User: The target is a bacterial YdhG-like domain-containing protein.

Target sequence: MASSKAKTVDEYLAELPEERRAVMSAVRQLVNRHLPAGYVETMNWGMVCWEIPLSRYPNTYNKQPLSYVALAAQKQYYALYLTTCHENSAQDVVLRNAYADAGKRLDMGKSCLRFKSLDDLLPDVIGGVIASTPVDAYIAHYEASRARK

Starting binder: EKSRIERLFERLIRLRREAKARGASDREIERMILRGASGLSKDEKQELADLFRNNEDDPDLVDLGVMIVMNPDPADYEDQ

Structure prediction before any mutation:
């Protein structure tokens, strides 16, 4: 599967077969429902991205907008990238405990929630993870990360 | 004829394979890949990420391709 060349999220979703488009649209809506103010949805890197625009925070190490969430339709699964769910973060622990309590299998790579259908998701807890880090807090975390190096 | 980025991809895949054979952790392998991609332009990172993501039968390689373009942690990049 090659990365999409779509320039907008609507174009990207339109490329997908109807069933896959419905899943991706539902997750896009879940993210947008819970997304703190100041993050911007865009098509970047061949996937749906939610980023802090450079006009708000230009001081990134790679001169690209700081990424918060991304969503992609891979060949055999969907991937929701949740940057705050790094190993043993508060968000990672909340997510893992909620899946265990629900008796659901969590397929999680590094900060990447993999799923094959909407039934694999816990929308309320995922929405809470997305809502948990306002723009200013995410910038502060990023700046603290640079200082630790 | 292979591009500079295709040669880099092949080298990183070989290094990952060798590191796995030595028992390196997933974290160590991830850092090796990210540092190998440091200094690339946006277009070069996109090309490299696409090469990783085209390994569709290996979700870990696909995810490494995504990490190359969206990793916000400068500690993984700035030791070059």
């Amino acid at each position: 599967m090659a990365s999409s060349k779509a320039k907008t999220v609507d174009e990207y979703l339109a490329e997908l077969p109807e069933e896959r488009r419905a899943v991706m649209s539902a997750v896009r809506q879940l993210v947008n429902r819970h997304l703190p103010a100041g993050y911007v949805e865009t098509m970047n890197w061949g996937m749906v991205c939610w980023e802090i625009p450079l006009s708000r925070y230009p001081n990134t190490y790679n001169k690209q907008p700081l990424s918060y969430v991304a969503l992609a339709a891979q060949k055999q699964y969907y991937a929701l990238y949740l940057t705050t769910c790094h190993e043993n973060s508060a968000q990672d622990v909340v997510l893992r405990n909620a899946y265990a309590d629900a008796g659901k299998r969590l397929d999680m790579g590094k900060s990447c929630l993999r799923f094959k259908s909407l039934d694999d998701l816990l929308p309320d807890v995922i929405g809470g993870v997305i809502a948990s880090t306002p723009v200013d807090a995410y910038i502060a975390h990023y700046e603290a990360s640079r200082a630790r190096k | 004829e292979k591009s500079r980025i295709e040669r880099l991809f092949e080298r990183l895949i070989r290094l990952r394979r060798e590191a796995k054979a030595r028992g390196a952790s997933d974290r160590e392998i991830e850092r090796m890949i990210l540092r190998g991609a440091s200094g690339l332009s946006k277009d070069e990172k996109q090309e490299l990420a696409d090469l990783f993501r085209n390994n569709e039968d290996d979700p870990d390689l696909v995810d490494l391709g995504v990490m190359i373009v969206m990793n916000p942690d400068p500690a993984d990049y700035e030791d070059q």

Advisor: All structures and binding changes here are computational predictions, not measurements.

User: Would ordering K45L/D63A/E78Y give me a better binder than I have now?

Advisor: Yes, a better one is predicted, and it becomes the incumbent. L45 settles against target W45 and N62, which the lysine only grazes. A63 trades contacts with target Y81, C112 and R114 for K110, which binder D26, D60 and L64 also engage. Y78 loses the salt bridge to target R146. No single substitution can take the credit.

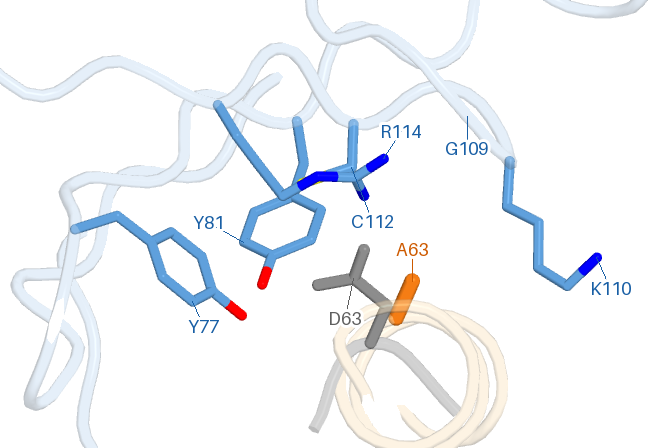
D63A near target Y81, K110 and R114, with the old side chain gray, the new orange and target residues blue. The close-ups each come from a single predicted structure, whose polar contacts are dashed; a bond that most other predictions lack is treated as absent in the text.

User: Does E30T/P74R/Y77V bind more strongly than the incumbent?

Advisor: No, predicted binding is about equal, so the incumbent stays. T30 gives up a salt bridge to target K110, while binder D60 gains one. R74 and V77 reach target T83 and H86 from previously unengaged positions, without net benefit.

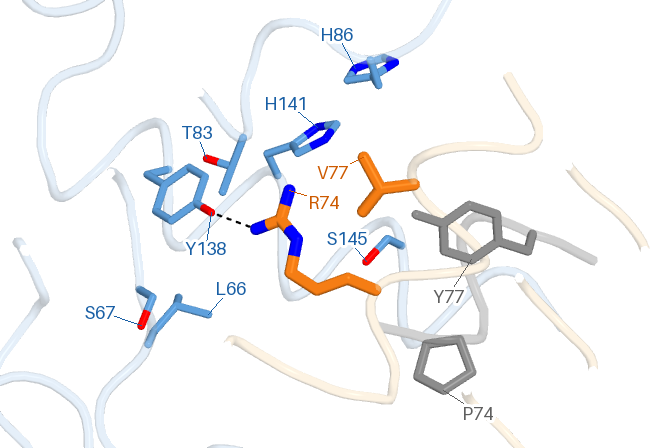
P74R/Y77V near target T83 and H86, with the old binder overlaid on the new pose.

User: Comment on whether E30T/D76S favours or disfavours binding.

Advisor: It favours binding in the model, and both substitutions are kept. The salt bridge to target K110 again passes from binder position 30 to D60, and binder M67 meets that lysine too. S76 drops the aspartate's faint contacts with target S145 and R148. The previous mutant makes the same gains at K110, so those alone hardly explain the improvement.

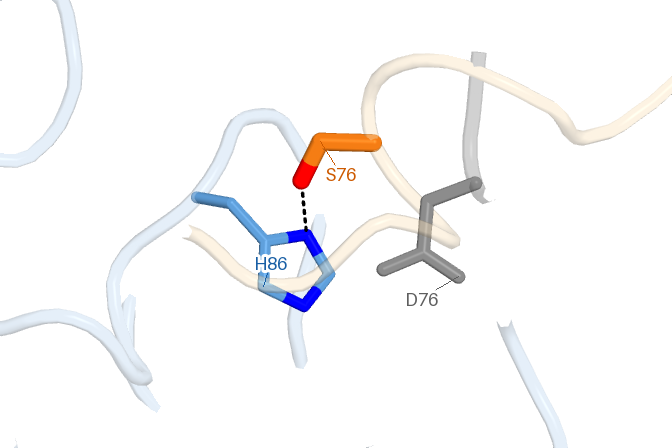
D76S with target H86, the old binder overlaid on the new pose.

User: Say whether L64D/N71L raises binding.

Advisor: It doesn't; predicted binding is flat. D64 adds a salt bridge to the leucine's contact with target K110, but binder D26 loses its own. L71 leaves the fringes of target L66 and Y142 for T83. Gains and losses may cancel, and neither substitution is kept.

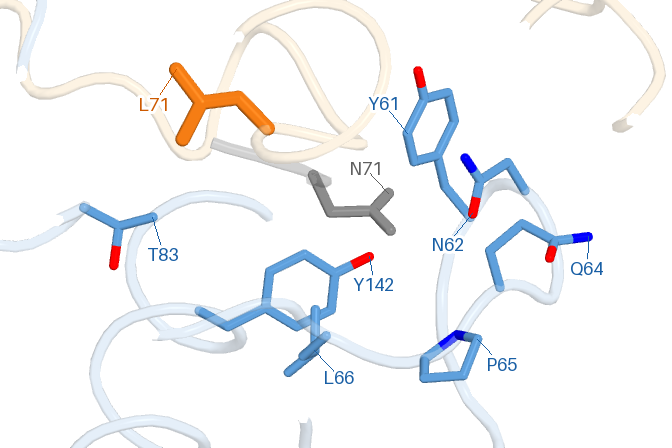
N71L among target L66, T83 and Y142.

User: Would R16H/R27A/Y77V give me a better binder?

Advisor: No, a worse one is predicted. None of the original residues holds the target steadily, nor does H16. A27 skims target E87 and V77 meets target H86. Elsewhere, binder R53 and M67 lose their packing against target M47 and K110, which may contribute.

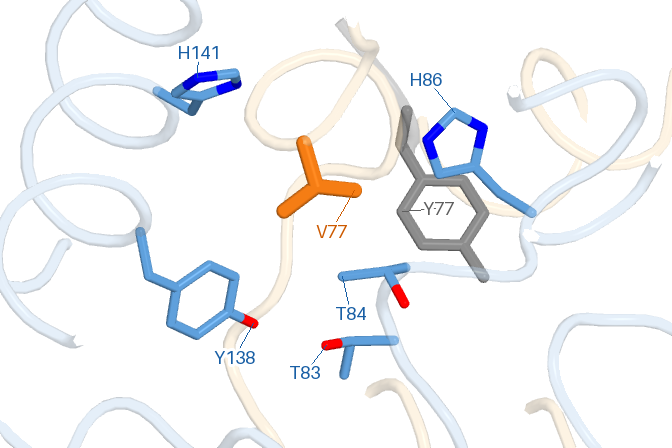
Y77V near target T83 and H86, with the old binder overlaid on the new pose.

User: Does N54M/P72F bring about stronger binding?

Advisor: No, modelled binding roughly matches the incumbent, which stays. M54, like the asparagine, only brushes the target's N-terminus. F72 exchanges a glancing contact with target Y142 for packing against T83, apparently to little effect.

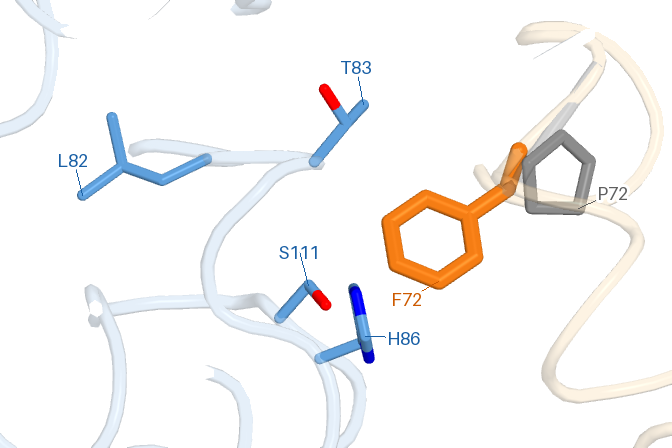
P72F near target T83 and H86.

User: Does D50S/V69K/D79P favour or disfavour binding?

Advisor: It disfavours predicted binding. S50 loses the hydrogen bond to target S3, and P79 the salt bridge to target R148. K69 stays against target W45 but loses a backbone hydrogen bond to N62, while binder K42 and L45 come off W45. A charge may suit this aromatic patch less than valine does, though the three effects cannot be separated.

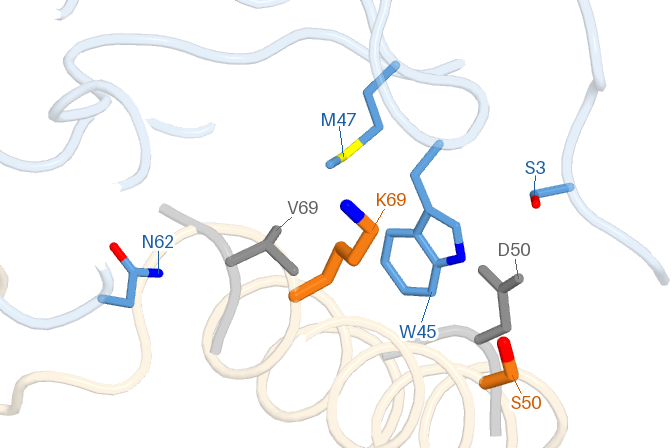
V69K and D50S near target S3, W45 and N62.

User: Say whether D60A/V62L raises binding.

Advisor: It doesn't; it lowers predicted binding sharply. A60 forfeits the aspartate's salt bridge and close contact with target K110. L62 presses against target Q74, which valine only skims. Losing the charge pair is a plausible cause, but the bulkier leucine could also matter.

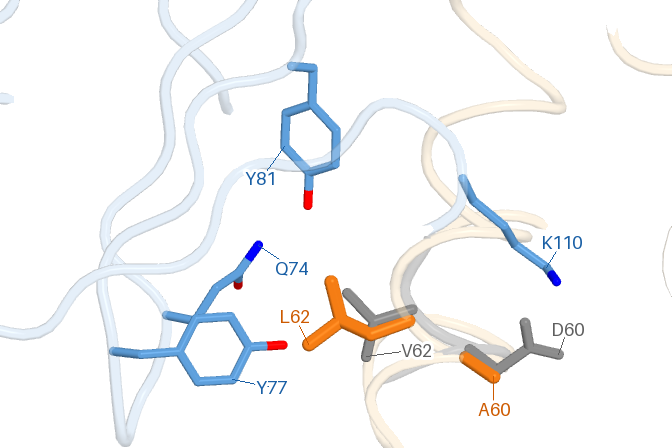
D60A/V62L near target Q74 and K110.

User: Would ordering N71M give me a better binder?

Advisor: Yes, by the prediction, and it becomes the incumbent. Asparagine hardly reaches target L66 and Y142, whereas methionine lies against T83, and binder Q80 gains contact with target H86. A flexible, nonpolar chain seems to fit here. Leucine also reaches T83 without a gain, so either shape matters or L64D masks its benefit.

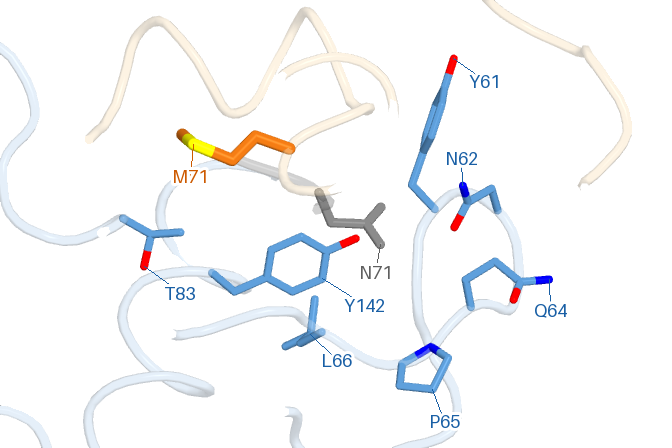
N71M among target L66, T83 and Y142.

User: Does Y77V alone strengthen binding?

Advisor: No, predicted binding weakens. Neither side chain contacts the target consistently, so there is no direct explanation. Indirectly, binder S38 loses its hydrogen bond to target Y61, and binder Q80 its packing with target H86.

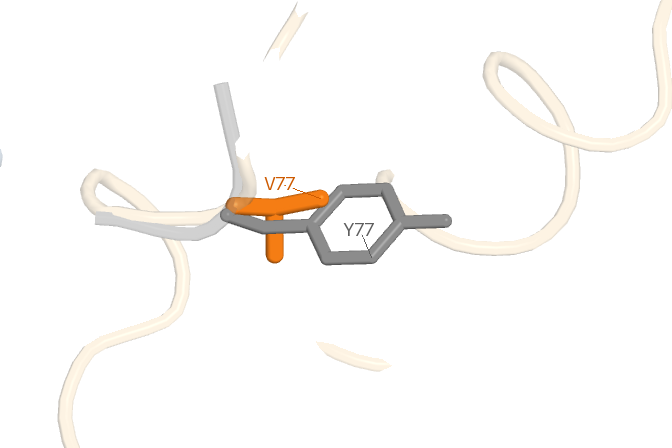
Y77V, with no target residue close enough to draw.

User: Comment on whether S76D favours or disfavours binding.

Advisor: It disfavours binding in the model. Both residues merely skirt target S145 and R146, and serine also Y142, so contacts reveal little. This reversal does suggest that serine contributes to the earlier E30T/D76S gain.

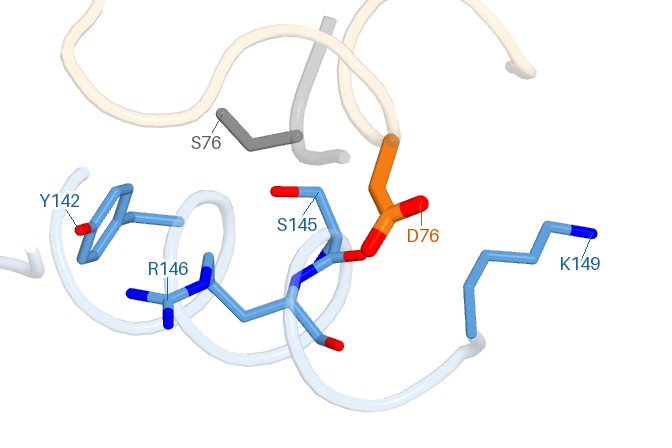
S76D near target Y142, S145 and R146.

User: Say whether R27K/D50I/N54D raises binding.

Advisor: It doesn't; computed binding falls. K27 keeps a marginal contact with target E87, and D54 loses faint ones with target M1 and A2. Nonpolar I50 cannot replace the aspartate's hydrogen bond to target S3, the likeliest cost.

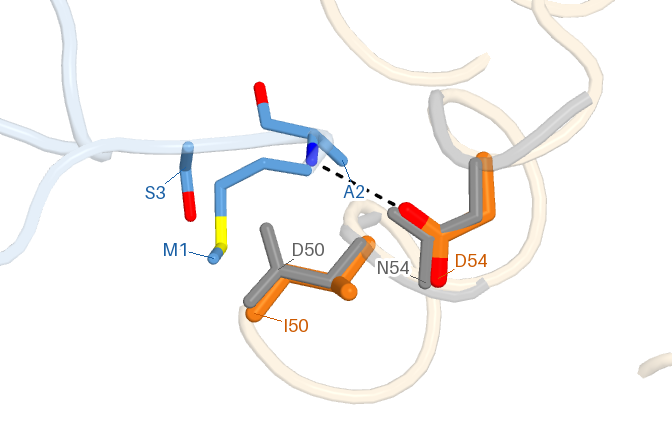
D50I/N54D beside target M1, A2 and S3.

User: Would M67Q/V69F give me a better binder?

Advisor: No, a far worse one is predicted. Q67 retains contact with target K110, while F69 extends beyond target W45 to M47. Binder S38, E56 and M71 lose interactions with target Y61, K75 and T83, respectively. The large ring may shift the binder, though glutamine could share the blame.

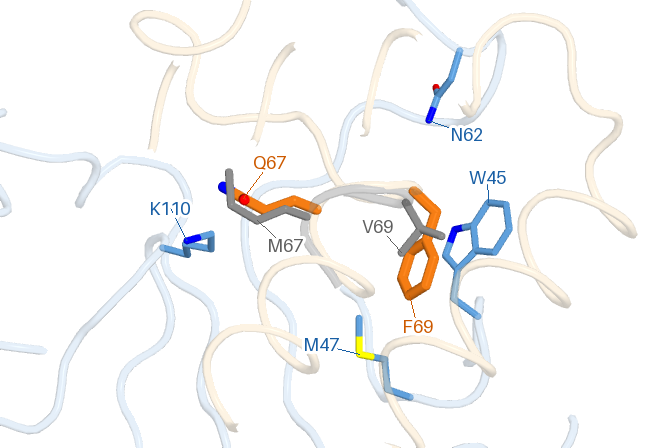
M67Q/V69F near target W45, M47 and K110.

User: Does D50H bring about stronger binding?

Advisor: No, binding is expected to weaken. Histidine rests against target M1 instead of hydrogen bonding to S3, and new salt bridges elsewhere do not compensate. Like the mutants carrying serine or isoleucine here, this points to the value of aspartate's short, hydrogen-bond-accepting side chain.

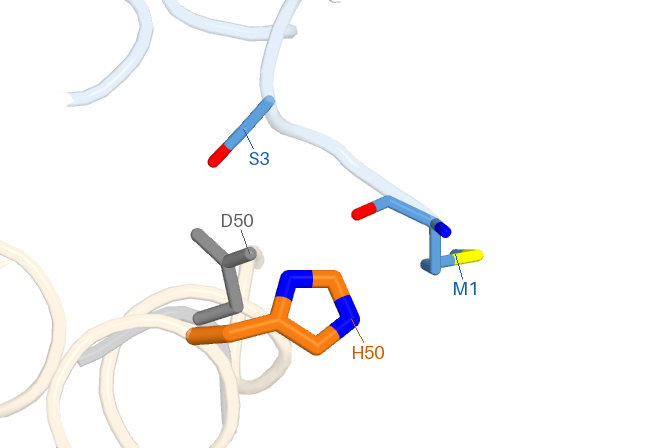
D50H beside target M1 and S3.

User: Does S38R/A63D favour or disfavour binding?

Advisor: It disfavours modelled binding. R38 loses serine's hydrogen bond to target Y61. D63 leaves target K110 and recovers its C112 contact and R114 salt bridge. That charge pair is not enough to carry this mutant, although either substitution could cause the drop.

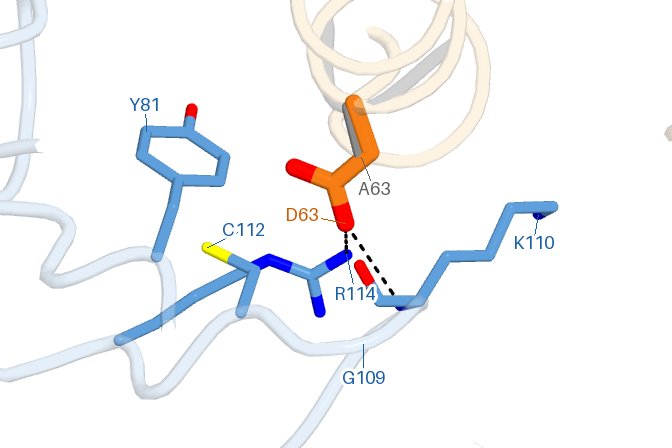
A63D near target K110, C112 and R114.

User: Say whether V69F/M70I raises binding.

Advisor: It doesn't; predicted binding drops steeply. Methionine spans target M47, S67, V69, A70 and Y81, but the shorter, branched isoleucine keeps only S67 and Y81. Binder F69 stays on target W45, and the hydrogen bond to target Y61 disappears again. Both poorer filling and a bulky ring may hurt.

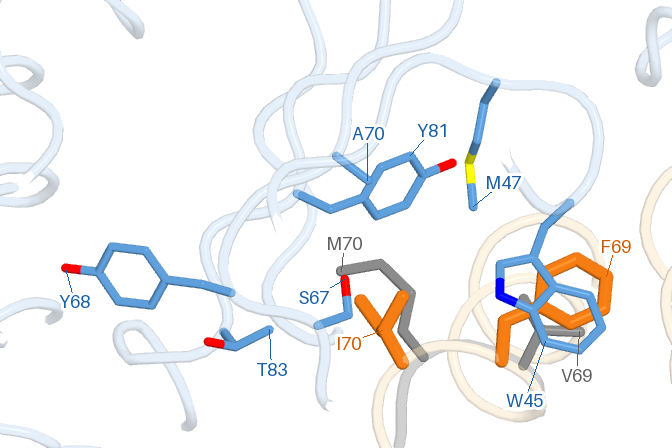
V69F/M70I among target W45, M47, S67, A70 and Y81.

User: Would ordering K42R/A63I/S76D give me a better binder?

Advisor: No, a worse one is expected. R42 preserves lysine's contacts with target N44, W45 and Q64. I63 reaches target C112 as well as K110, but binder D60 loses its salt bridge to that lysine and L64 its packing, suggesting crowding. S76D is already unfavourable alone.

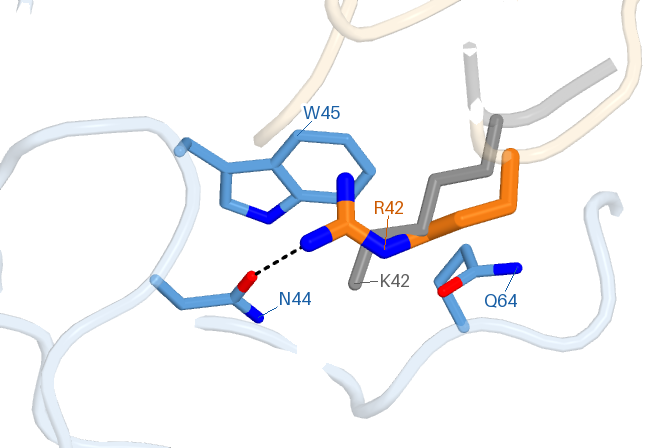
K42R beside target N44, W45 and Q64.

User: Does M67R bind more strongly than the incumbent?

Advisor: No, predicted binding weakens. Methionine lies against target K110, whereas arginine only grazes K110 and S111, perhaps because like charges repel. Binder S38 and M71 also lose hold of target Y61 and T83.

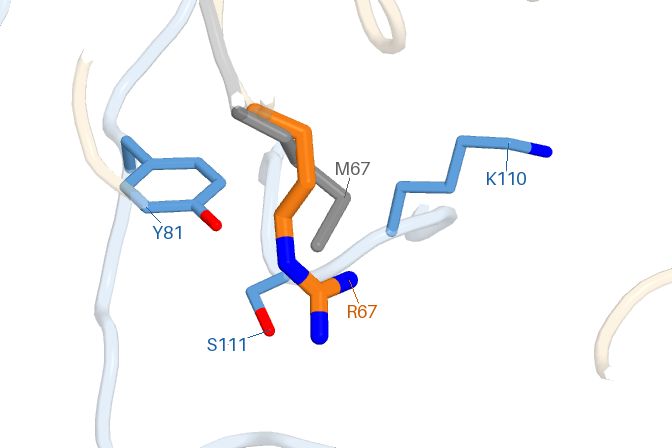
M67R near target Y81, K110 and S111.

User: Which design is best overall?

Advisor: The one carrying E30T/K45L/D63A/N71M/D76S/E78Y, predicted to bind far better than the start, with a confidently modelled interface.

Final binder: EKSRIERLFERLIRLRREAKARGASDREITRMILRGASGLSKDELQELADLFRNNEDDPDLVALGVMIVMMPDPASYYDQ

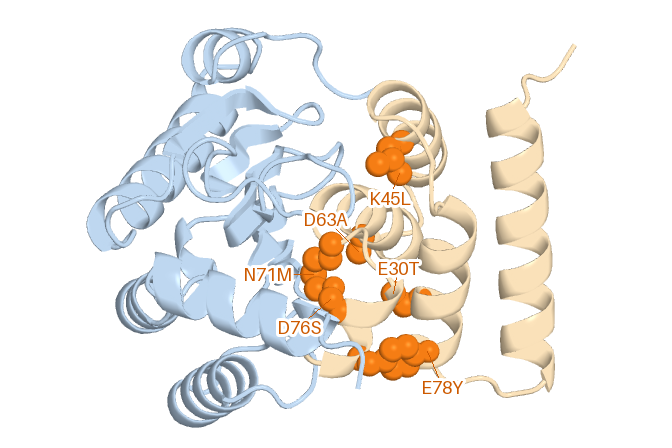
The final complex, with the target pale blue, the binder pale orange and side chains differing from the start as orange spheres.

User: What does this target want from a binder?

Advisor: The predictions favour surrounding target K110 with acids for its charge, binder D26 and D60, and nonpolar residues for its hydrocarbon stem, binder A63, L64 and M67. Target W45 is covered by binder K42, L45, Q46 and a compact V69, while binder V66 and M70 cover target M47 and Y81. Flexible methionine appears suited to binder positions 70 and 71, the latter reaching target T83.

Around this core, they favour keeping the hydrogen bonds from binder D50 to target S3 and from binder S38 to target Y61. Binder S76 and Y77 are also preferred, for reasons the contacts leave unclear.

Single substitutions argue against D50H, M67R, S76D and Y77V. Evidence against larger residues at binder positions 63 and 69, or against losing D60 or M70, comes only from combined mutants, but those include the steepest predicted losses.